Antibody Fv substitutions against a phage tail assembly chaperone

The target is a bacterial sequence annotated as phage tail assembly chaperone protein, E, or 41 or 14, possibly a single domain. Its site consists mainly of helices and loops in the C-terminal half. All structures and binding effects here are computed and have yet to be tested by experiment.

Target: MAYQIEVKQIKPFPVAEFEVTVSGKTQTTHIVSLEESYFKKLTEGRITAEKLVYLSFEFLLDREPNTSILKRFNLREINHYFPEYENEIVTMF

Starting Fv: VH: EVQLVESGGGVVQPGGSLRLSCAASGFSFRSSILSWIRQAPGKGLEWVSGIKRGSGKTYYRDSVKGRFTISRDNSRKTLYLQMNSLRAEDTAVYYCARDLILSKDVPTLLYWGQGTTVTVSS VL: DIVMTQTPLSLPVTPGEPASISCRSNQDLLDSDGDNYLEWYLQKPGQSPRLLIYKASDRASGVPDRFSGSGAGTDFTLRISRVEAEDVGVYYCMQSLEYPLTFGQGTKVDIK

Here is the predicted structure of the unmutated complex.
């Protein structure tokens, strides 16, 4: 199933927030928080924060339907749930 | 699409054994937190047992400890409940359920199977 | 174990009118992360339970906005702003703060 992912930053750093709309069979909206220190550690400046959040949803949607994703979460929680995330996401930049 | 399908229910005498299975598809099985919930005829919902992600820790309600064993086979994407020393009060529909992802280690029960019926009668 | 108590246990309703169900726990459900780990489930006749609300007030995907949850600590409420005929069934609260997971006794919602 193909998903459409839209990412909009709604709060600035140092704890940015993004509104993510995922359109598929059902449309869902998620609020993702991202700490500046985590963003910099993970990306080392190679991509924008919006792109990181976008790619992170591609990672999640490859594994789960959008309807199973928590409505509000911090981006660092992905690696706790899926331990491969940080290793895989850096290959997608 | 997420699917959970329970099987293995039946009629058994007190003291007997049954093994329930829950076949899963459409999600990352290894990463999920899985639970068994039961409902006796005309009664409310009762959590029975849970198992954390991976080969994770198991949890049981007191009334089934030592009699029931929850387990998971991640390669087959199947959850099990081995029920030994069955009693009349274990008569119920048994549901398997899985968590909402990115939740904490104690699950929110997002997806439920259709249930399988266990009847313990003398 | 955390004990969950629902009131009322039976709730006759008229379509179009609001309805409310209360759930009380014997322990504080507020976690150190600032969230209350209280959920609401609906079991329609002949069906498996369905998640409606988690973290006291967040609606699960696909749940109509006439359902809302409120409360904190030990006292929680599920509100249906305008009851529809398809809302009949048994509503359960559940705590997801700690094992063992525990449900309320259920509230049967029926048309008058």
């Amino acid at each position: 199933m193909a998903y459409q992912i839209e990412v909009k930053q709604i709060k600035p750093f140092p704890v940015a927030e993004f509104e993510v709309t995922v359109s598929g069979k059902t449309q869902t909206t998620h609020i993702v928080s991202l700490e500046e220190s985590y963003f910099k550690k993970l990306t080392e400046g190679r991509i924008t924060a919006e792109k990181l959040v976008y790619l992170s949803f591609e990672f999640l949607l490859d594994r789960e339907p959008n309807t199973s994703i928590l409505k509000r979460f911090n981006l660092r929680e992905i690696n706790h749930y899926f331990p491969e995330y940080e290793n895989e996401i850096v290959t997608m930049f | 699409e997420v699917q959970l399908v329970e099987s293995g229910g039946g009629v058994v005498q007190p003291g007997g054994s049954l093994r329930l299975s829950c076949a899963a598809s459409g999600f990352s099985f290894r990463s999920s937190i899985l639970s068994w919930i039961r409902q006796a005829p005309g009664k409310g919902l009762e959590w029975v047992s849970g198992i954390k992600r991976g080969s994770g820790k198991t949890y049981y309600r007191d009334s089934v400890k030592g009699r029931f064993t929850i387990s998971r086979d991640n390669s087959r994407k199947t959850l099990y409940l081995q029920m030994n020393s069955l009693r009349a009060e274990d008569t119920a529909v048994y549901y398997c359920a899985r968590d909402l992802i990115l939740s904490k280690d104690v699950p929110t029960l997002l997806y439920w199977g259709q249930g399988t019926t266990v009847t313990v009668s003398s | 174990d955390i004990v969950m108590t629902q009131t009322p246990l039976s709730l006759p309703v008229t379509p179009g009118e609001p309805a409310s169900i209360s759930c009380r726990s014997n322990q504080d459900l507020l976690d150190s992360d600032g969230d209350n780990y209280l959920e609401w489930y609906l079991q329609k006749p002949g069906q498996s339970p369905r998640l409606l609300i988690y973290k006291a007030s967040d609606r699960a995907s696909g749940v109509p906005d006439r359902f809302s949850g409120s409360g904190a600590g030990t006292d929680f409420t599920l509100r249906i702003s305008r009851v529809e005929a398809e809302d009949v069934g048994v509503y359960y609260c559940m705590q997801s703060l700690e094992y063992p997971l525990t449900f309320g006794q259920g509230t049967k919602v029926d048309i008058k």

Numbering is sequential along each chain. Binder residues are labelled VH or VL, and unlabelled residues belong to the target. The starting Fv, which is the initial working design, places CDR-H3 against the region from E64 to F82.

The first design is VH L102E+S103L. VH L102 rests against L70, F73, I78 and Y81, while VH S103 grazes L70 and Y81. The pair is computed to be strongly unfavorable and yields no reliable complex. Placing a carboxylate among hydrophobic side chains is a likely cause.

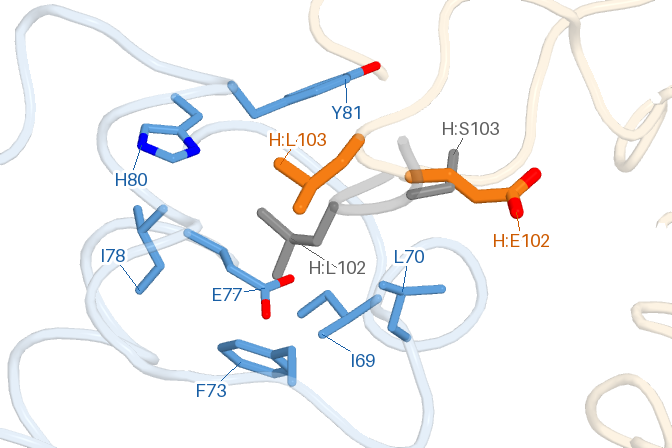
VH L102E+S103L, with old side chains gray, new ones orange, and target residues including L70, F73, I78 and Y81 blue. Each close-up shows one of several predicted models, with close polar atoms joined by dashes; a bond that most other predictions lack is treated as absent in the text.

VH F27I+L100I replaces a ring that brushes R63 and E64 and a leucine contacting S68 and L70. It is predicted to improve binding and becomes the working design. VH I100 keeps L70, VH L102 reaches L60, and VH S28 hydrogen-bonds to the R63 backbone, although VH Y111 loses its bond to T67. The loops may sit better, but neither substitution is isolated.

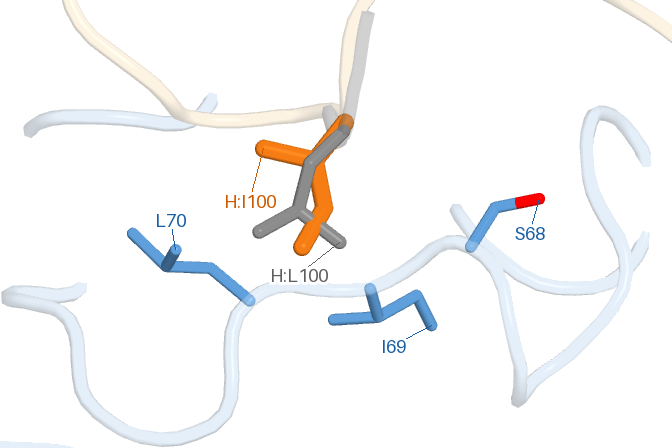
VH L100I beside S68, I69 and L70.

In VH S31Y+S103I, the first serine hydrogen-bonds to Y81 and contacts F82, and the second skims L70 and Y81. This scores below the working design. VH Y31 reaches P83 and E84 but loses the bond to the Y81 backbone, while VH I103 meets L70. The added contacts leave the decline unexplained.

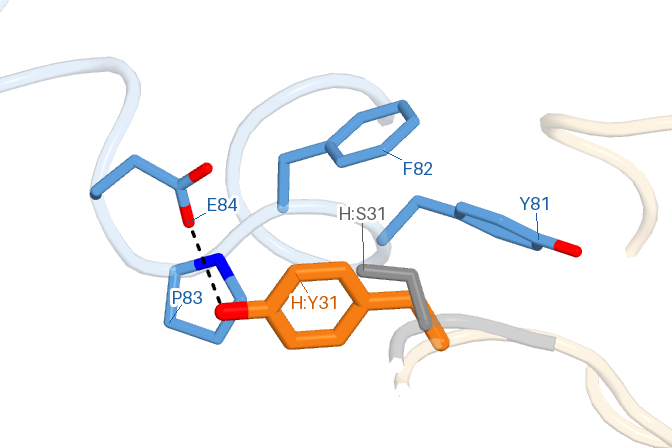
VH S31Y with Y81, F82, P83 and E84.

VH I27V+S103T+L110V alters two marginal residues and the leucine lying against S68. It is predicted to impair binding greatly. VH V27 meets P65 and the VH T103 backbone bonds to Y81, but VH S31 loses its Y81 hydrogen bonds. Valine at VH 110 may also be too short to reach S68.

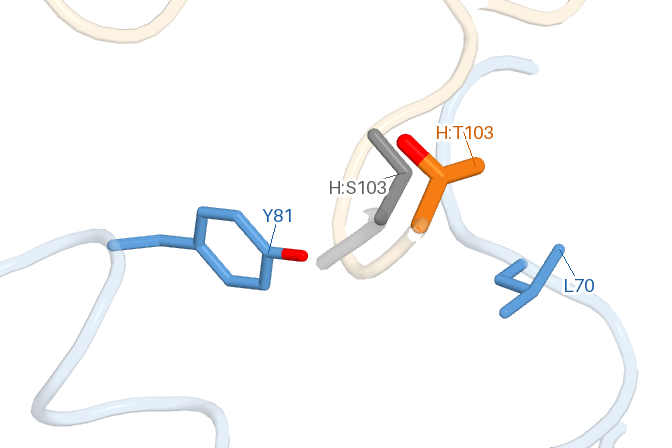
VH S103T near L70 and Y81.

VH S28T+I100L+S103G+L110V changes residues that respectively bond to R63 and E64, contact L70, graze L70 and Y81, and contact S68. The set scores far below the working design. VH T28 keeps its bonds and VH G103 gains a backbone bond to Y81. However, VH L100 shifts from L70 to S68, which VH V110 leaves, so poorer packing is plausible.

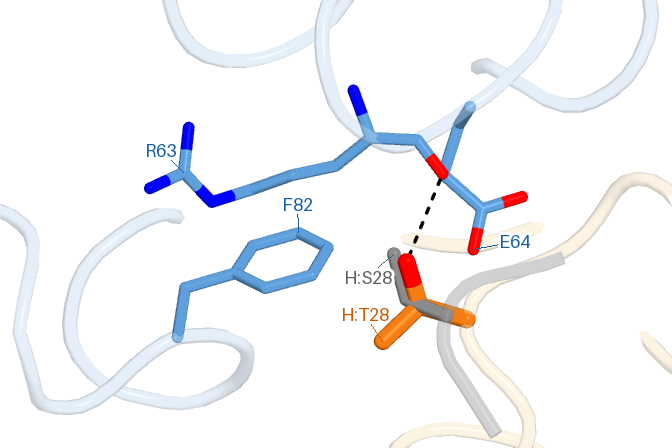
VH S28T with R63, E64 and F82.

VH I27L+R53M+Y111W replaces an isoleucine near R63 and E64, an arginine against Y81, and a tyrosine hydrogen-bonded to S68. The computed effect is highly unfavorable, with no dependable binding mode. Tryptophan may crowd S68, though the cause cannot be assigned.

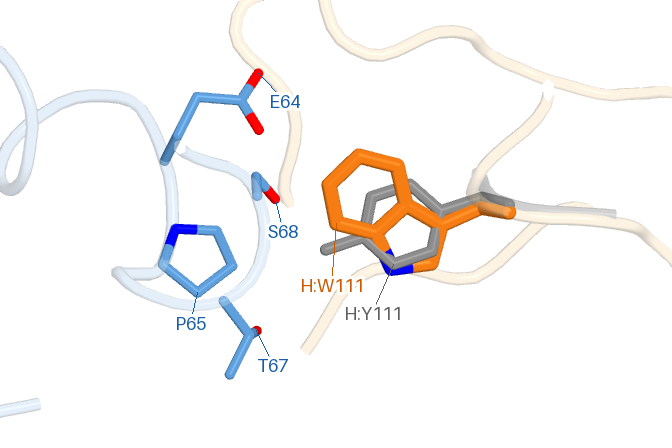
VH Y111W overlaid on the working design's pose, near P65, T67 and S68.

VH G26L+S28A + VL S61D alters a glycine skimming R63 to P65, the serine bonded to R63 and E64, and a serine against T67. It is predicted to impair binding. VH L26 makes no stable contact, VL D61 keeps T67, and VH A28 lacks the earlier hydrogen bonds, a possible source of the penalty.

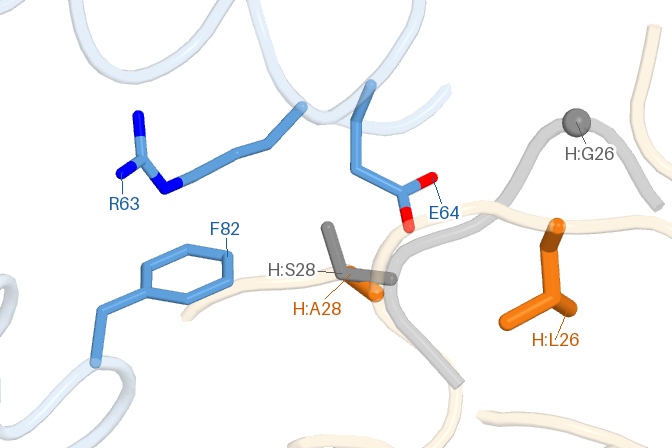
VH G26L+S28A beside R63, E64 and F82.

VH G26I+I27T+I100D+L102F changes two peripheral residues, the isoleucine on L70, and the leucine among L60, L70, F73, I78 and Y81. It scores far below the working design and cannot be placed confidently. Charge beside L70 and excess bulk in the hydrophobic patch could both contribute.

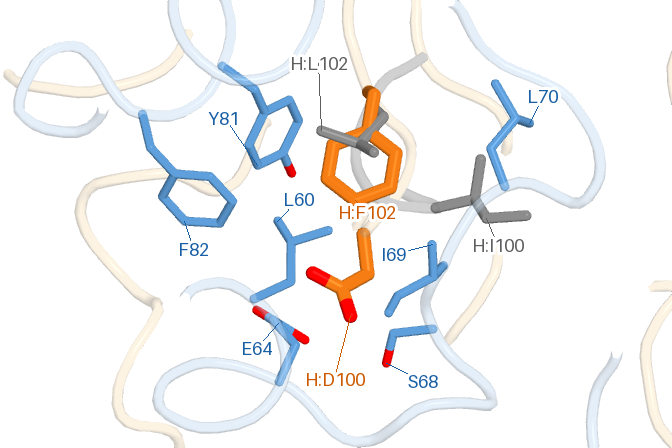
VH I100D+L102F overlaid on the working design's pose, near L60, L70 and Y81.

In VH S28N+S32I+Y111F, the old residues respectively bond to R63 and E64, brush Y81, and bond to S68. The combination is computed to be strongly unfavorable. VH N28 and VH I32 make only glancing contacts, and VH F111 meets S68 without a hydrogen bond. Loosening of CDR-H1 is a reasonable inference.

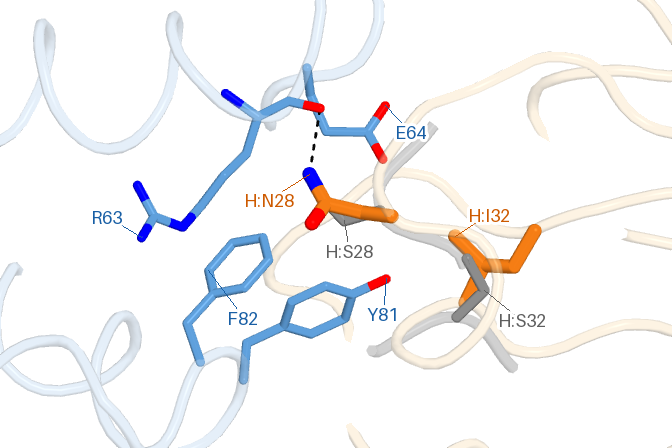
VH S28N+S32I with R63, E64, Y81 and F82.

VH S31R+I33T+L110F + VL Y54V replaces the serine on Y81 and F82, an isoleucine grazing Y81, the leucine on S68, and a framework tyrosine engaging L70 and the K71 backbone. Predicted binding is essentially unchanged. Salt bridges form from VH R31 to E84 and VL D35 to R72, and VH F110 covers T67 and S68. Reduced contact at VL 54 and VH 28 may offset these gains, and the set is not retained.

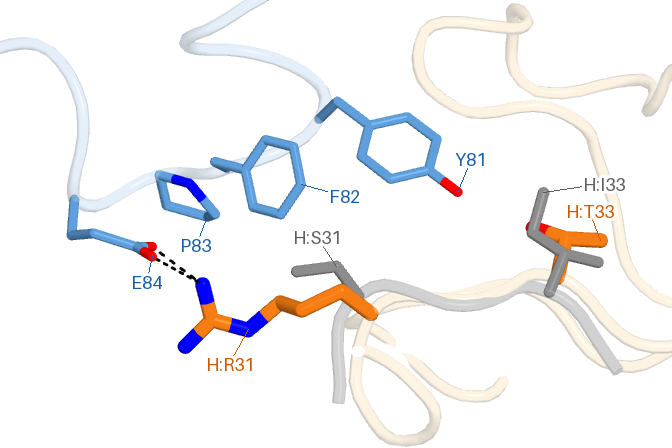
VH S31R+I33T near Y81, F82 and E84.

In VH G56D+D99N+S103Q + VL Y37R, VH D99 hydrogen-bonds to Y81, VH S103 skims L70 and Y81, and the other two lack stable contacts. This design scores above the working design and replaces it. VH N99 keeps the Y81 bond without a charge, while VH Q103 lies against L70 and bonds to Y81 through its backbone. Either may help, as may indirect effects of the other two, which remain out of contact.

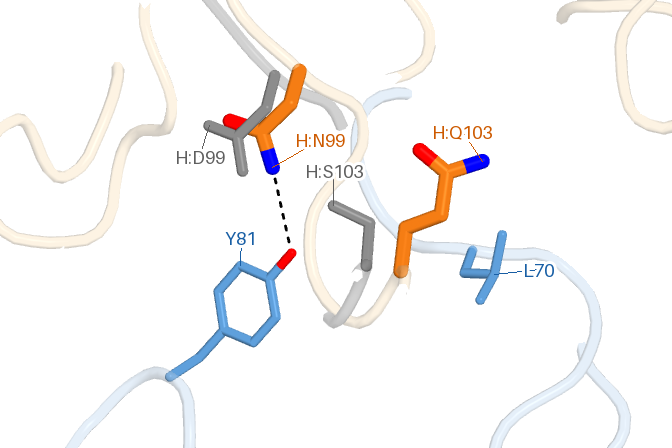
VH D99N+S103Q with L70 and Y81.

VH I27A+R53L+I100K changes the isoleucine now against E64, the arginine engaging H80 and Y81, and the isoleucine on L70. It is predicted to impair binding severely. VH A27 makes only faint contact and VH L53 disengages. VH K100 keeps L70 and bonds to the T67 backbone, but VH I101 loses its backbone bond to L70, suggesting a displaced loop.

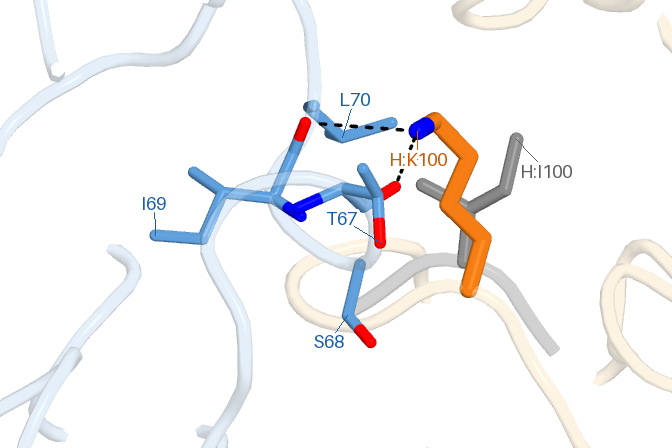
VH I100K beside T67, S68 and L70.

VH S28M+K104N + VL S61L alters the serine at E64 and F82, a lysine brushing Y81, and the serine on T67. It scores about level with the working design, which is kept. VH M28 preserves the backbone bond to E64 and lies against R63, and VL L61 reaches T28. Lost contacts at VH V2 and VH S31 may cancel any benefit.

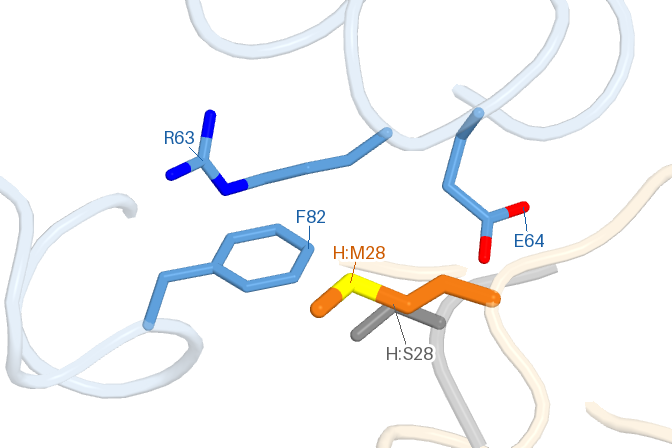
VH S28M with R63, E64 and F82.

VH K52E+V106A+Y111F replaces two residues without stable contacts and the tyrosine, which now touches S68 without a hydrogen bond. The set is computed to be favorable and is carried forward. VH F111 still meets S68, suggesting that the hydroxyl is dispensable here. The other two remain off the target, so the contacts do not explain the gain.

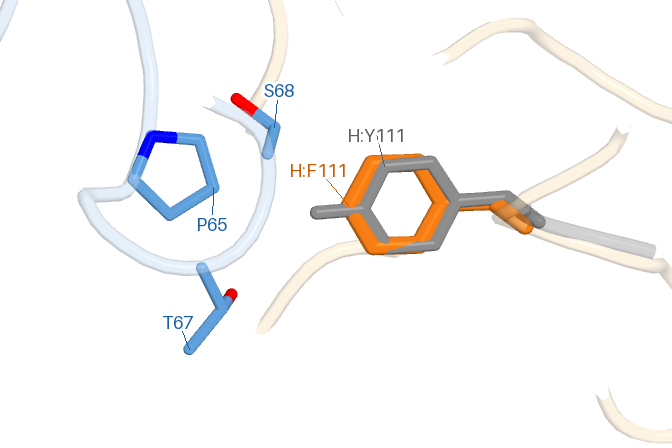
VH Y111F near P65, T67 and S68.

VH R53G+I101L+L110I changes the arginine at H80 and Y81, the isoleucine among E64, I69, Y81 and F82, and the leucine on S68. It scores far below the working design. VH L101 keeps the same partners, whereas VH G53 loses contact and VH I110 only skims T67 and S68. Those losses, or a poorer fit at VH 101, may be responsible.

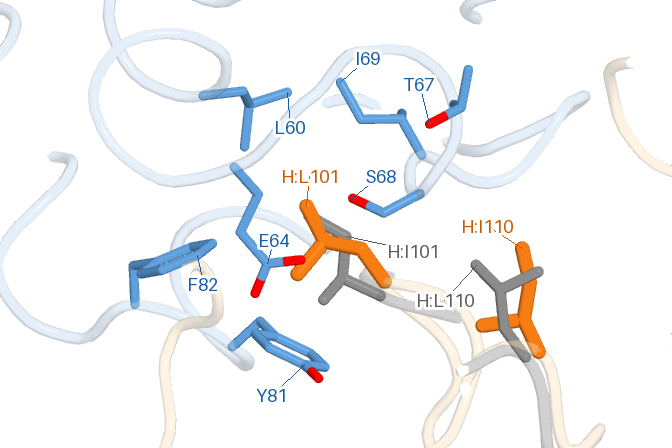
VH I101L+L110I with E64, S68, I69, Y81 and F82.

VH I100L+Q103G replaces two side chains resting on L70. The pair is predicted to impair binding sharply. VH L100 contacts S68 and L70, and VH G103 keeps the backbone bond to Y81 but leaves L70. VH N99 also loses its Y81 bond, so glycine may cost both packing and loop order.

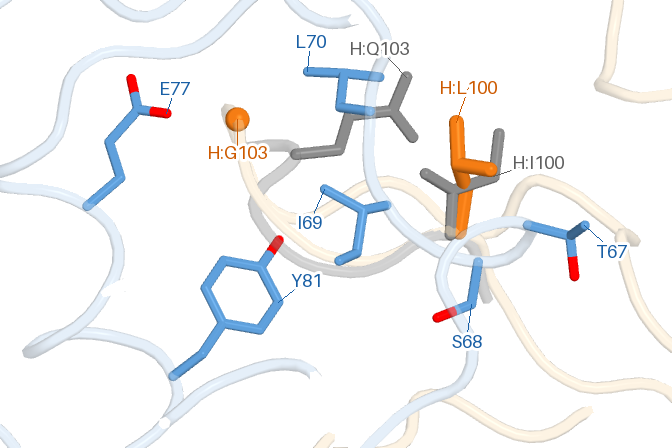
VH I100L+Q103G beside S68, L70 and Y81.

The best design overall is VH F27I+K52E+G56D+D99N+L100I+S103Q+V106A+Y111F + VL Y37R. It scores far above the starting Fv, and its interface is predicted with confidence.

Final Fv: VH: EVQLVESGGGVVQPGGSLRLSCAASGISFRSSILSWIRQAPGKGLEWVSGIERGSDKTYYRDSVKGRFTISRDNSRKTLYLQMNSLRAEDTAVYYCARNIILQKDAPTLLFWGQGTTVTVSS VL: DIVMTQTPLSLPVTPGEPASISCRSNQDLLDSDGDNRLEWYLQKPGQSPRLLIYKASDRASGVPDRFSGSGAGTDFTLRISRVEAEDVGVYYCMQSLEYPLTFGQGTKVDIK

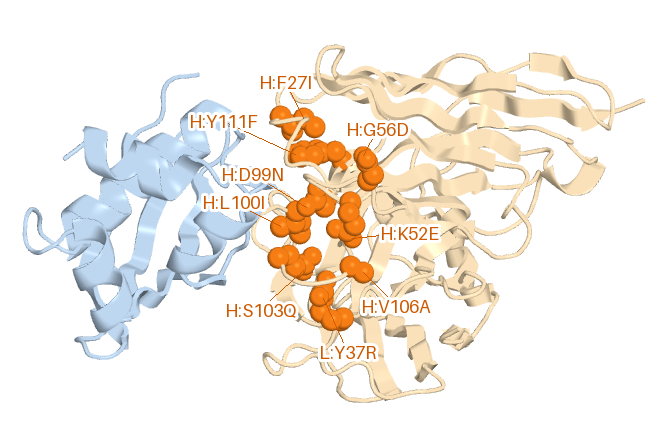
The final complex, with the target pale blue, the binder pale orange, and side chains that differ from the start as orange spheres.

The predictions favor a hydrophobic CDR-H3 center, although substitutions made in groups leave individual preferences tentative. VH I100 covers L70, VH I101 fits among I69, Y81 and F82 while pairing with the S68 and L70 backbone, and VH L102 meets F73, I78 and Y81. Polar contacts surround this center: VH N99 and the VH Q103 backbone bond to Y81, VH R98 and VH K104 form salt bridges with E64 and E77, and VH S28, VH S31 and VH R53 bond to the backbone of R63, Y81 and H80, respectively. Leucine at VH 110 and phenylalanine or tyrosine at VH 111 suit S68, while VL Y54 flanks L70.

The predictions disfavor combinations that put charge at VH 100 or 102, reshape VH 101 or 102, remove the arginine at VH 53, break the VH 28 hydrogen bonds without compensation, or introduce glycine at VH 103, a beta-branched residue at VH 110 or tryptophan at VH 111.